# Fitting a nanobody to the helices of a VapC ribonuclease

A helical surface that mixes greasy and charged side chains poses an awkward chemical problem. A binder has to cover the nonpolar parts while making up for the water it strips from the polar ones. The target here was a VapC toxin family PIN domain ribonuclease from an unclassified Bacteroidota, and its site set leucines and a tryptophan among arginine, histidine and acidic residues.

Target sequence: MTYGFDTGFFYRLLDNPDAEAHVREIWAEVLHGTATGVLSFLVCFELYRHGLRGSLPREQTETLVADLPKACRVTPVSSLARCERTARLAHGNGLSMADAFILEAALDHRAERIYTTDADMQRYEGDDLEIVLL

Starting nanobody: QVQLQESGGGLVQAGGSLRLSCAASGSIDRNYVIGWYRQAPGKQRELVAVIVNGRTHYADSVKGRFTISRDNAKNTVYLQMDSLRPEDTAVYYCNAINLRNIVKHYWGQGTQVTVSS

Folding the sequences together gives this model.
Amino acid sequence: MTYGFDTGFFYRLLDNPDAEAHVREIWAEVLHGTATGVLSFLVCFELYRHGLRGSLPREQTETLVADLPKACRVTPVSSLARCERTARLAHGNGLSMADAFILEAALDHRAERIYTTDADMQRYEGDDLEIVLL
Amino acid sequence: QVQLQESGGGLVQAGGSLRLSCAASGSIDRNYVIGWYRQAPGKQRELVAVIVNGRTHYADSVKGRFTISRDNAKNTVYLQMDSLRPEDTAVYYCNAINLRNIVKHYWGQGTQVTVSS
Repeated sequence: MTYGFDTGFFYRLLDNPDAEAHVREIWAEVLHGTATGVLSFLVCFELYRHGLRGSLPREQTETLVADLPKACRVTPVSSLARCERTARLAHGNGLSMADAFILEAALDHRAERIYTTDADMQRYEGDDLEIVLL
Repeated sequence: QVQLQESGGGLVQAGGSLRLSCAASGSIDRNYVIGWYRQAPGKQRELVAVIVNGRTHYADSVKGRFTISRDNAKNTVYLQMDSLRPEDTAVYYCNAINLRNIVKHYWGQGTQVTVSS
């Protein structure tokens, strides 16, 4: 199984000393290698910003983000072709820039699901992956 | 600091059963996930089973034969191994991973399981 994640997933993991059971279960699948996690670099960017703003614990957030490449595929924006595809996804589905990059990263890696806290992600109606609202 | 202690290994005939225990102590909380791994001679260590809040996952090679469970009162995770085969012969390790500090893992010392044909 391959899962995409948005920023909100990690926000829930970090914001509460006892993360929700569902969030812990999904994340444990990735850490034990029973699922593959995929992230856009924009997820990492937004998490760093939450740490700098004080909405998440800065040191713990920075430690997690620095280690994410050890557990997940963290994909950069690496070509104009991927930028164009992302722009078309944003335009065609009415998504923000960040949501479109998160969606494109998941599609590029053939993820079966995206776990998100953002209902706007459900505007994507393709049959190729499931949007799971947390 | 988390400490893990495995027990219950031994020698058993093919078709037999064993129950492994992993007692966890120290600063363990709901952000730790406990699982069972095994390593056969000359092979890489592989995941066997994991349990998170009652939900279980198994390697395909053990599905239907092994059952992982947890006793929260004793902070102990069990691996019930039924219908054992010679290919299940390995050192079985308990592992705990921190969900928020993903480089922090703890391993037990391992317990030997030997299945004779």

Residues are numbered sequentially along each chain, without an antibody numbering scheme. All structures and binding outcomes here were computed, and none was measured in an experiment. A script chose the swaps, always in the nanobody, and each variant was built on the running best and compared with it.

## N53D

The CDR2 swap N53D was predicted to improve binding and became the running best. The asparagine had only grazed the target's A21 and R24, whereas the aspartate settled against A21 and formed a salt bridge with R24. The two side chains are nearly the same size, so the gain probably came from placing a negative charge beside the arginine.

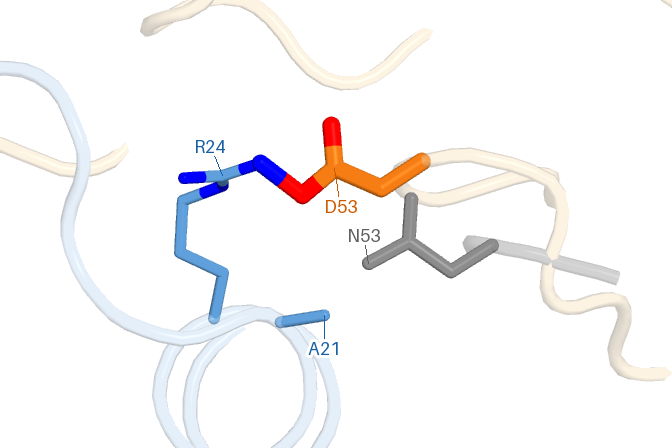
N53D near target A21 and R24, with the old side chain in gray, the new one in orange and target residues in blue. Only one of the repeated predictions is pictured each time, with dashes for its possible hydrogen bonds; the text goes by what most predictions agree on, which may be fewer bonds.

## V52R

Next door in CDR2, V52R ranked far worse and was dropped. The valine had rested against the target's R24 and E25, but with arginine there was no reliable prediction of how the proteins met. Although arginine could in principle pair with E25, it may have been too long for the space and too close to the positive R24.

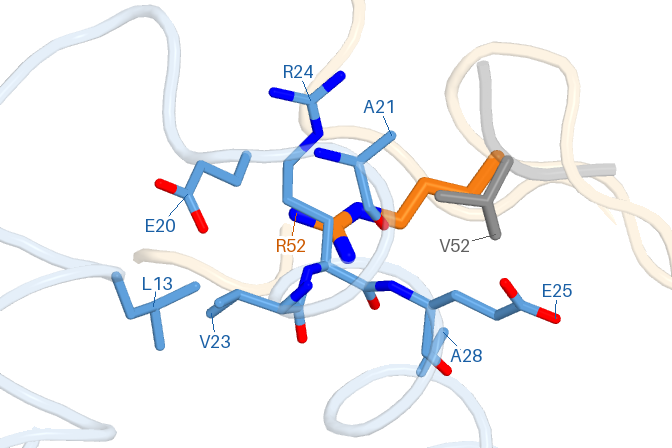
V52R laid onto the earlier design's pose, near target A21, R24, E25 and A28.

## V50T and V52W

Combining V50T and V52W in CDR2 produced a variant that came out far behind in the prediction. V50 had touched the target's H32, and V52 its R24 and E25; afterwards the complex had no dependable pose. Crowding by the large tryptophan was a plausible cause, though this variant could not separate the swaps. Neither was kept.

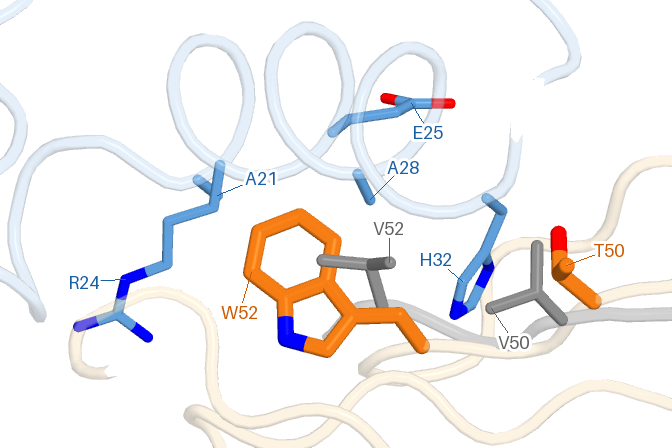
V50T and V52W, with target A21, R24, E25, A28 and H32.

## L99N

In CDR3, L99N scored far below the running best and was discarded. The leucine had lain against the target's R24, W27 and A28, with a backbone hydrogen bond to W27. With asparagine, the binding arrangement became uncertain. A shorter, polar side chain was probably a poor cover for this largely nonpolar patch.

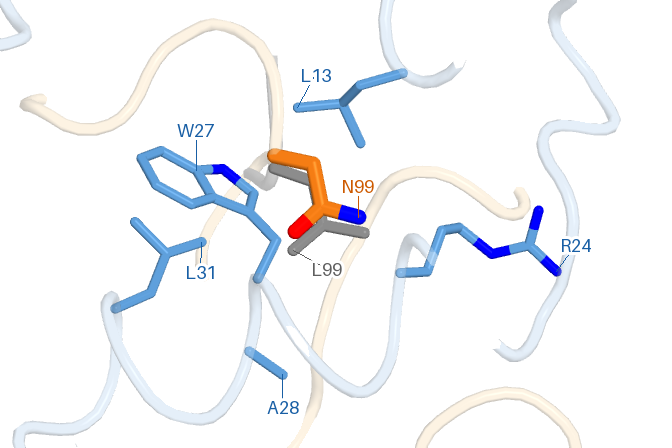
L99N among target L13, R24, W27, A28 and L31.

## N98D

N98D, also in CDR3, was predicted to impair binding and was not kept. The asparagine had only brushed the target's L31, and the aspartate made no consistent contact with the target. So small a change in contacts did not explain the result.

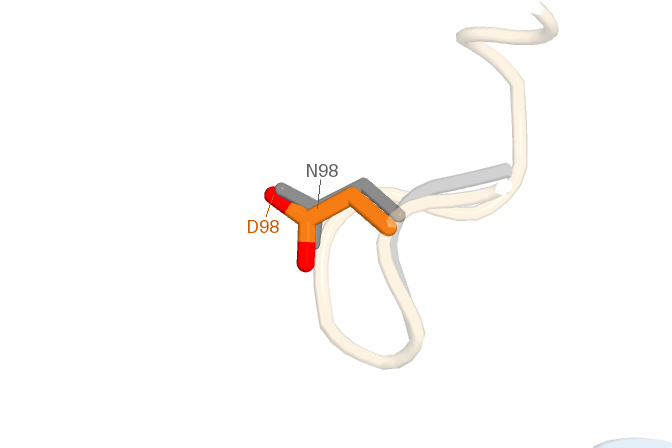
N98D, with no target residue close enough to be drawn.

## H57R and L99M

The variant pairing H57R in CDR2 with L99M in CDR3 ranked worse, leaving the running best unchanged. Position 57 traded contact with the target's T34 for a salt bridge to E29. The methionine kept the backbone hydrogen bond to target W27 and still touched R24 and W27, but met L31 in place of A28. Either swap could have been responsible, and the new salt bridge was not enough to put the pair ahead.

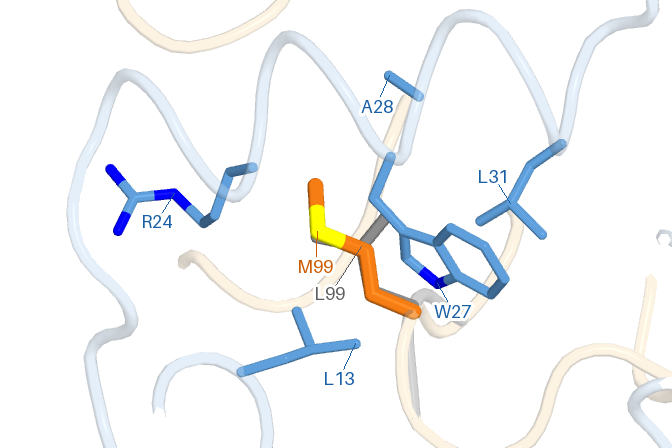
L99M beside target R24, W27, A28 and L31.

## V50T and R100Y

Together, V50T in CDR2 and R100Y in CDR3 came out far ahead in the prediction, and both joined N53D in the running best. The threonine touched the target's H32, as valine had. R100 had hydrogen-bonded to the backbone of target L13 and N16 and lain against L14 and P17. The tyrosine kept the L13 bond, nestled against L13, L14, N16 and Q60, and hydrogen-bonded to N16 and R24.

Elsewhere, the nanobody's R30 and D53 gained contacts with target R24, and its R55 with A21, while contacts with target D18, T34 and A28 faded. Better coverage of the leucines was a plausible source of the gain, though neither swap was isolated. The tolerance of T50 here also pointed to tryptophan as the trouble in the earlier V50T and V52W pair.

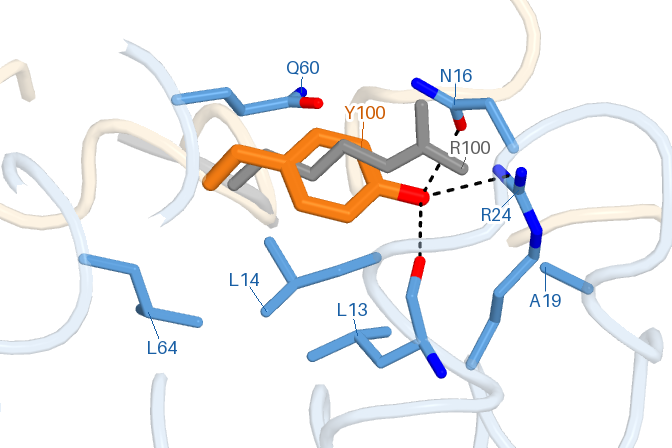
R100Y among target L13, L14, N16, R24, Q60 and L64.

## V52R on the updated design

On this new background, V52R scored far below the running best and was set aside. The valine had been touching the target's R24, E25 and A28, and arginine again left the pose unresolved. Along with the tryptophan variant, this suggested that position 52 had room only for a compact side chain.

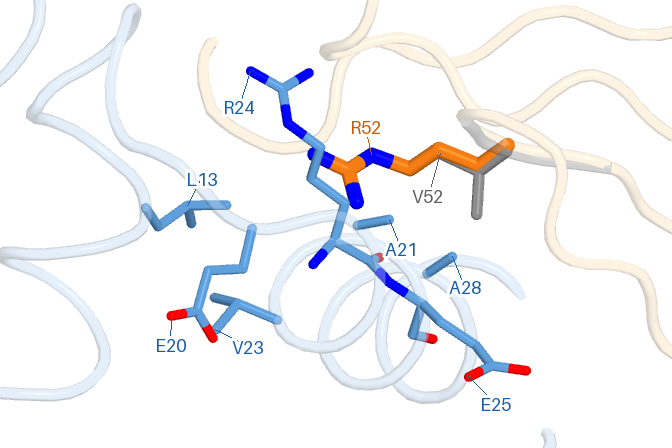
V52R superimposed on the earlier design's pose, with target A21, R24, E25 and A28.

## D53N

Reverting CDR2 with D53N was predicted to impair binding severely, so the aspartate stayed. The asparagine gave up the contact with target A21 and the salt bridge to R24, touching E25 instead. The nanobody's R55 also lost contact with target H22. The same exchange had now favored aspartate in both directions, supporting a role for its charge.

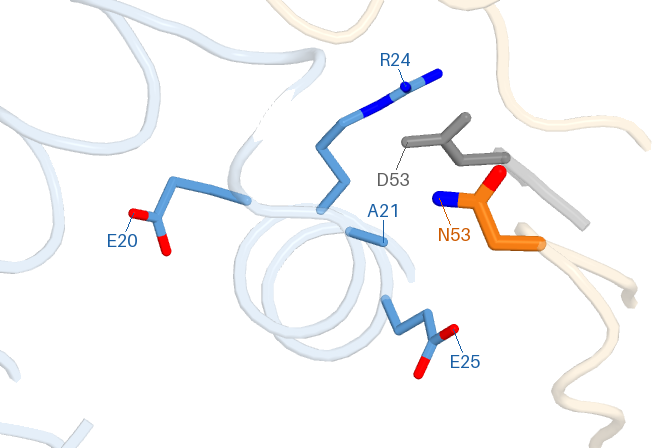
D53N near target E20, A21, R24 and E25.

## D53T

With D53T at the same position, the variant ranked far worse and was not carried forward. Threonine still touched the target's R24 but could not form the salt bridge, and it no longer reached A21. Again the nanobody's R55 parted from target H22. Mere contact with R24 apparently could not replace an opposite charge.

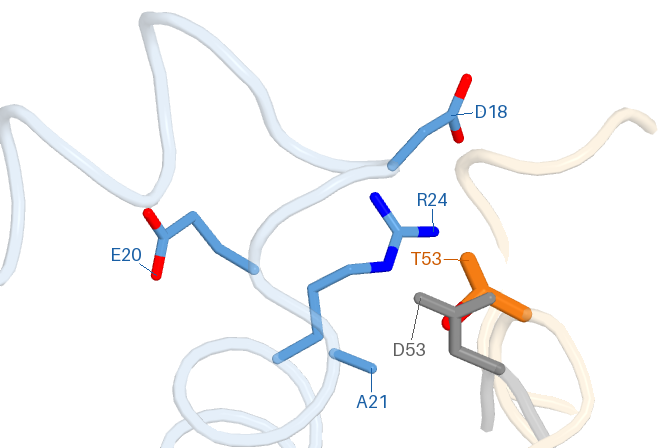
D53T beside target D18, E20, A21 and R24.

## R30L and V33K

The CDR1 swaps R30L and V33K came out far behind in the prediction and were both dropped. R30 had made a backbone hydrogen bond to the target's R24, despite bringing like charges together, and V33 had sat against A28 and H32. The variant could not be placed on the target with any certainty. Forcing a long, charged lysine into the valine's space may have been costly, but the leucine could not be cleared of blame.

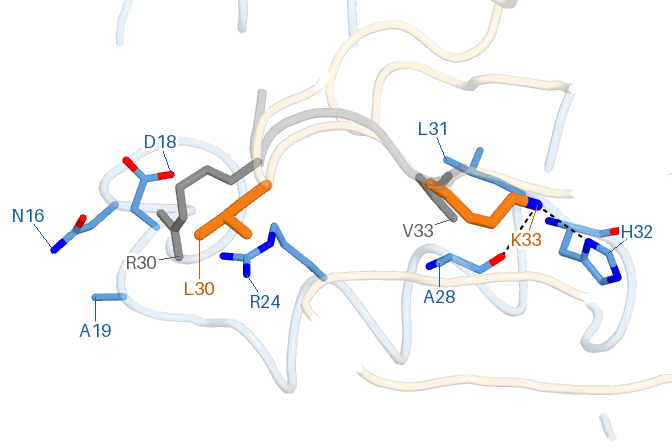
R30L and V33K, with target D18, R24, A28, L31 and H32.

## R55K

R55K, a conservative swap in CDR2, scored below the running best and was not adopted. The arginine had stretched along the target's A21, H22 and E25, forming a salt bridge with E25. Lysine touched only E25, without the bridge. The charge was unchanged, so arginine's reach and broad, flat tip probably mattered.

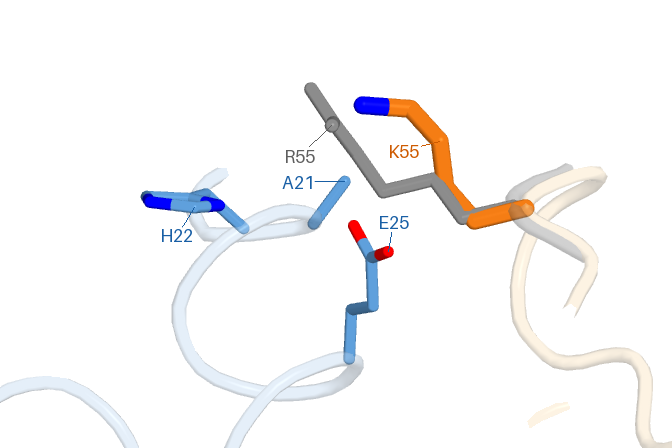
R55K near target A21, H22 and E25.

## V33N

Back in CDR1, V33N ranked far worse, and valine was retained. The asparagine preserved the contacts with target A28 and H32 and added a hydrogen bond to H32, while the nanobody's L99 regained contact with A28. These contacts alone did not account for the drop. One possibility was that burying a polar amide cost more than the new bond repaid.

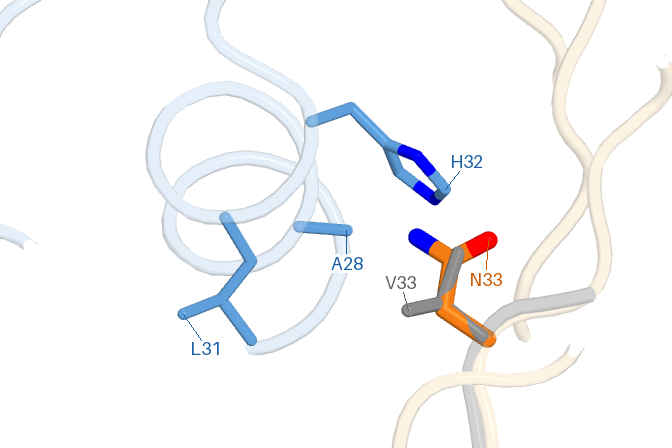
V33N against target A28, L31 and H32.

## Y100I

In CDR3, Y100I left predicted binding about the same, and the running best kept its tyrosine. Isoleucine lost the hydrogen bonds to the target's L13, N16 and R24 but still lay against L13, L14 and Q60. Elsewhere, the nanobody's L99 gained contact with target A28 and its R55 lost H22. Nonpolar coverage seemed to count for more at position 100 than hydrogen bonds or an aromatic ring.

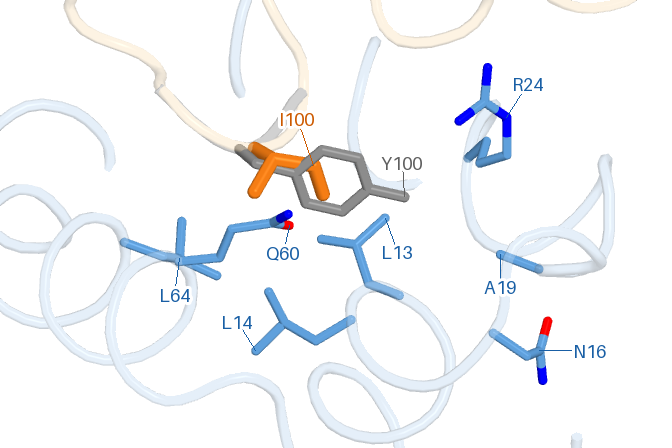
Y100I among target L13, L14, N16, R24 and Q60.

## N31T and L99G

Pairing N31T in CDR1 with L99G in CDR3 was predicted to impair binding greatly, and neither swap was kept. N31 had hydrogen-bonded to the target's R24, while L99 had covered R24 and W27. No trustworthy pose emerged for the variant. Removing the leucine side chain could have left a gap and loosened the loop, consistent with L99N, although N31T may have contributed.

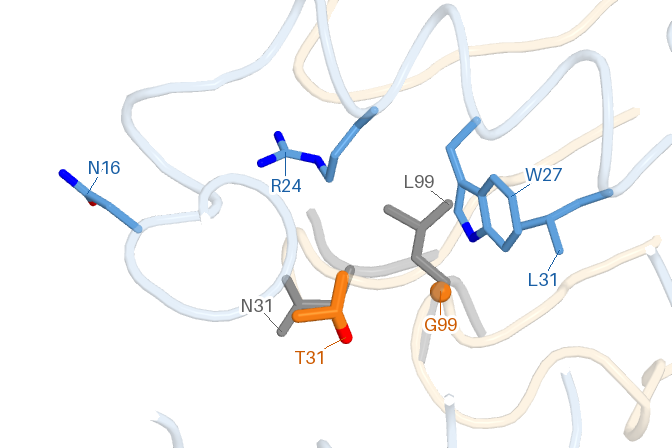
N31T and L99G, with target N16, R24, W27 and L31.

## Y100F and V103L

The CDR3 pair Y100F and V103L ranked about level with the running best and did not replace it. Phenylalanine, like isoleucine, touched the target's L13, L14 and Q60 without the tyrosine's hydrogen bonds. Leucine met target D67 and K70 just as valine had, and the nanobody's N101 lost contact with T63. Unless the swaps offset each other, both the hydroxyl at 100 and extra bulk at 103 made little difference.

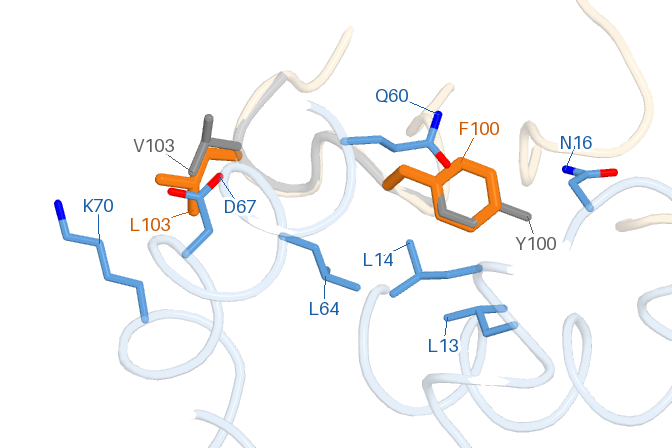
Y100F and V103L, with target L13, L14, Q60, D67 and K70.

## R30S and V103A

R30S in CDR1 and V103A in CDR3 together scored above the running best and were carried forward. Serine kept the backbone hydrogen bond to the target's R24 while removing the positive charge beside it. Alanine made no lasting contact where valine had touched target D67 and K70, but the nanobody's I102 gained a backbone hydrogen bond to D67 and contact with K70, losing L31. Its L99 also regained target A28, and its V52 lost R24. Reduced repulsion or a resettled CDR3 could each explain the gain, and the swaps were not tested separately.

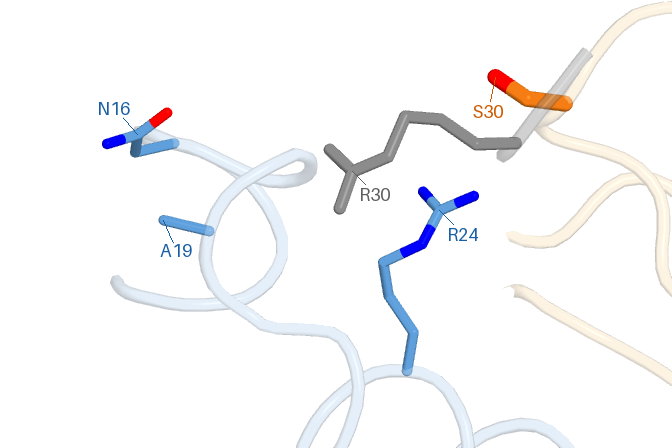
R30S near target N16, A19 and R24.

## What this target wants from a binder

The best design overall carried R30S, V50T, N53D, R100Y and V103A. It ranked far better than the start, with a confidently predicted interface.

Final nanobody: QVQLQESGGGLVQAGGSLRLSCAASGSIDSNYVIGWYRQAPGKQRELVATIVDGRTHYADSVKGRFTISRDNAKNTVYLQMDSLRPEDTAVYYCNAINLYNIAKHYWGQGTQVTVSS

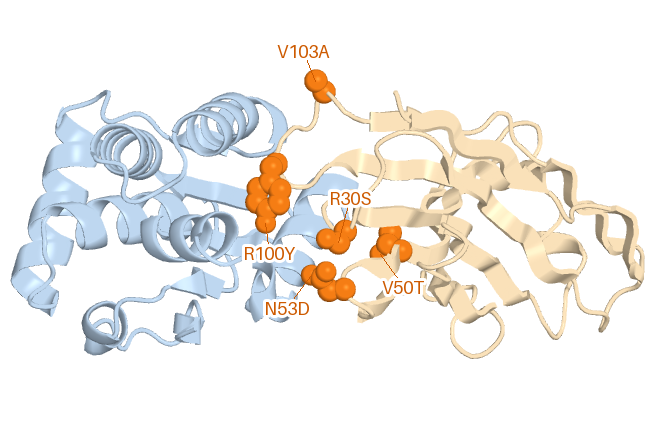
The whole final complex, with the target in pale blue, the nanobody in pale orange and side chains that differ from the start as orange spheres.

The predictions favored matched charges along one target helix: the nanobody's D53 facing R24, and its R55, in preference to lysine, facing E25. Target R24 also made hydrogen bonds with the nanobody's S30 backbone and N31, and dropping the like charge at 30 may have helped.

Nonpolar contacts appeared to carry much of the rest. The predictions favored compact valines at nanobody position 33, against target A28 and H32, and at 52, against E25, with leucine at 99 over W27. At nanobody position 100, tyrosine, isoleucine and phenylalanine all seemed able to cover the target's L13 and L14. Position 103 tolerated a small side chain, with neighboring I102 meeting target D67 and K70.

The changes to avoid, by these predictions, were bulk at nanobody position 52, polar side chains at 33 or 99, an acid at 98, and loss of the acid at 53. An extra hydrogen bond or salt bridge did not by itself guarantee a better ranking.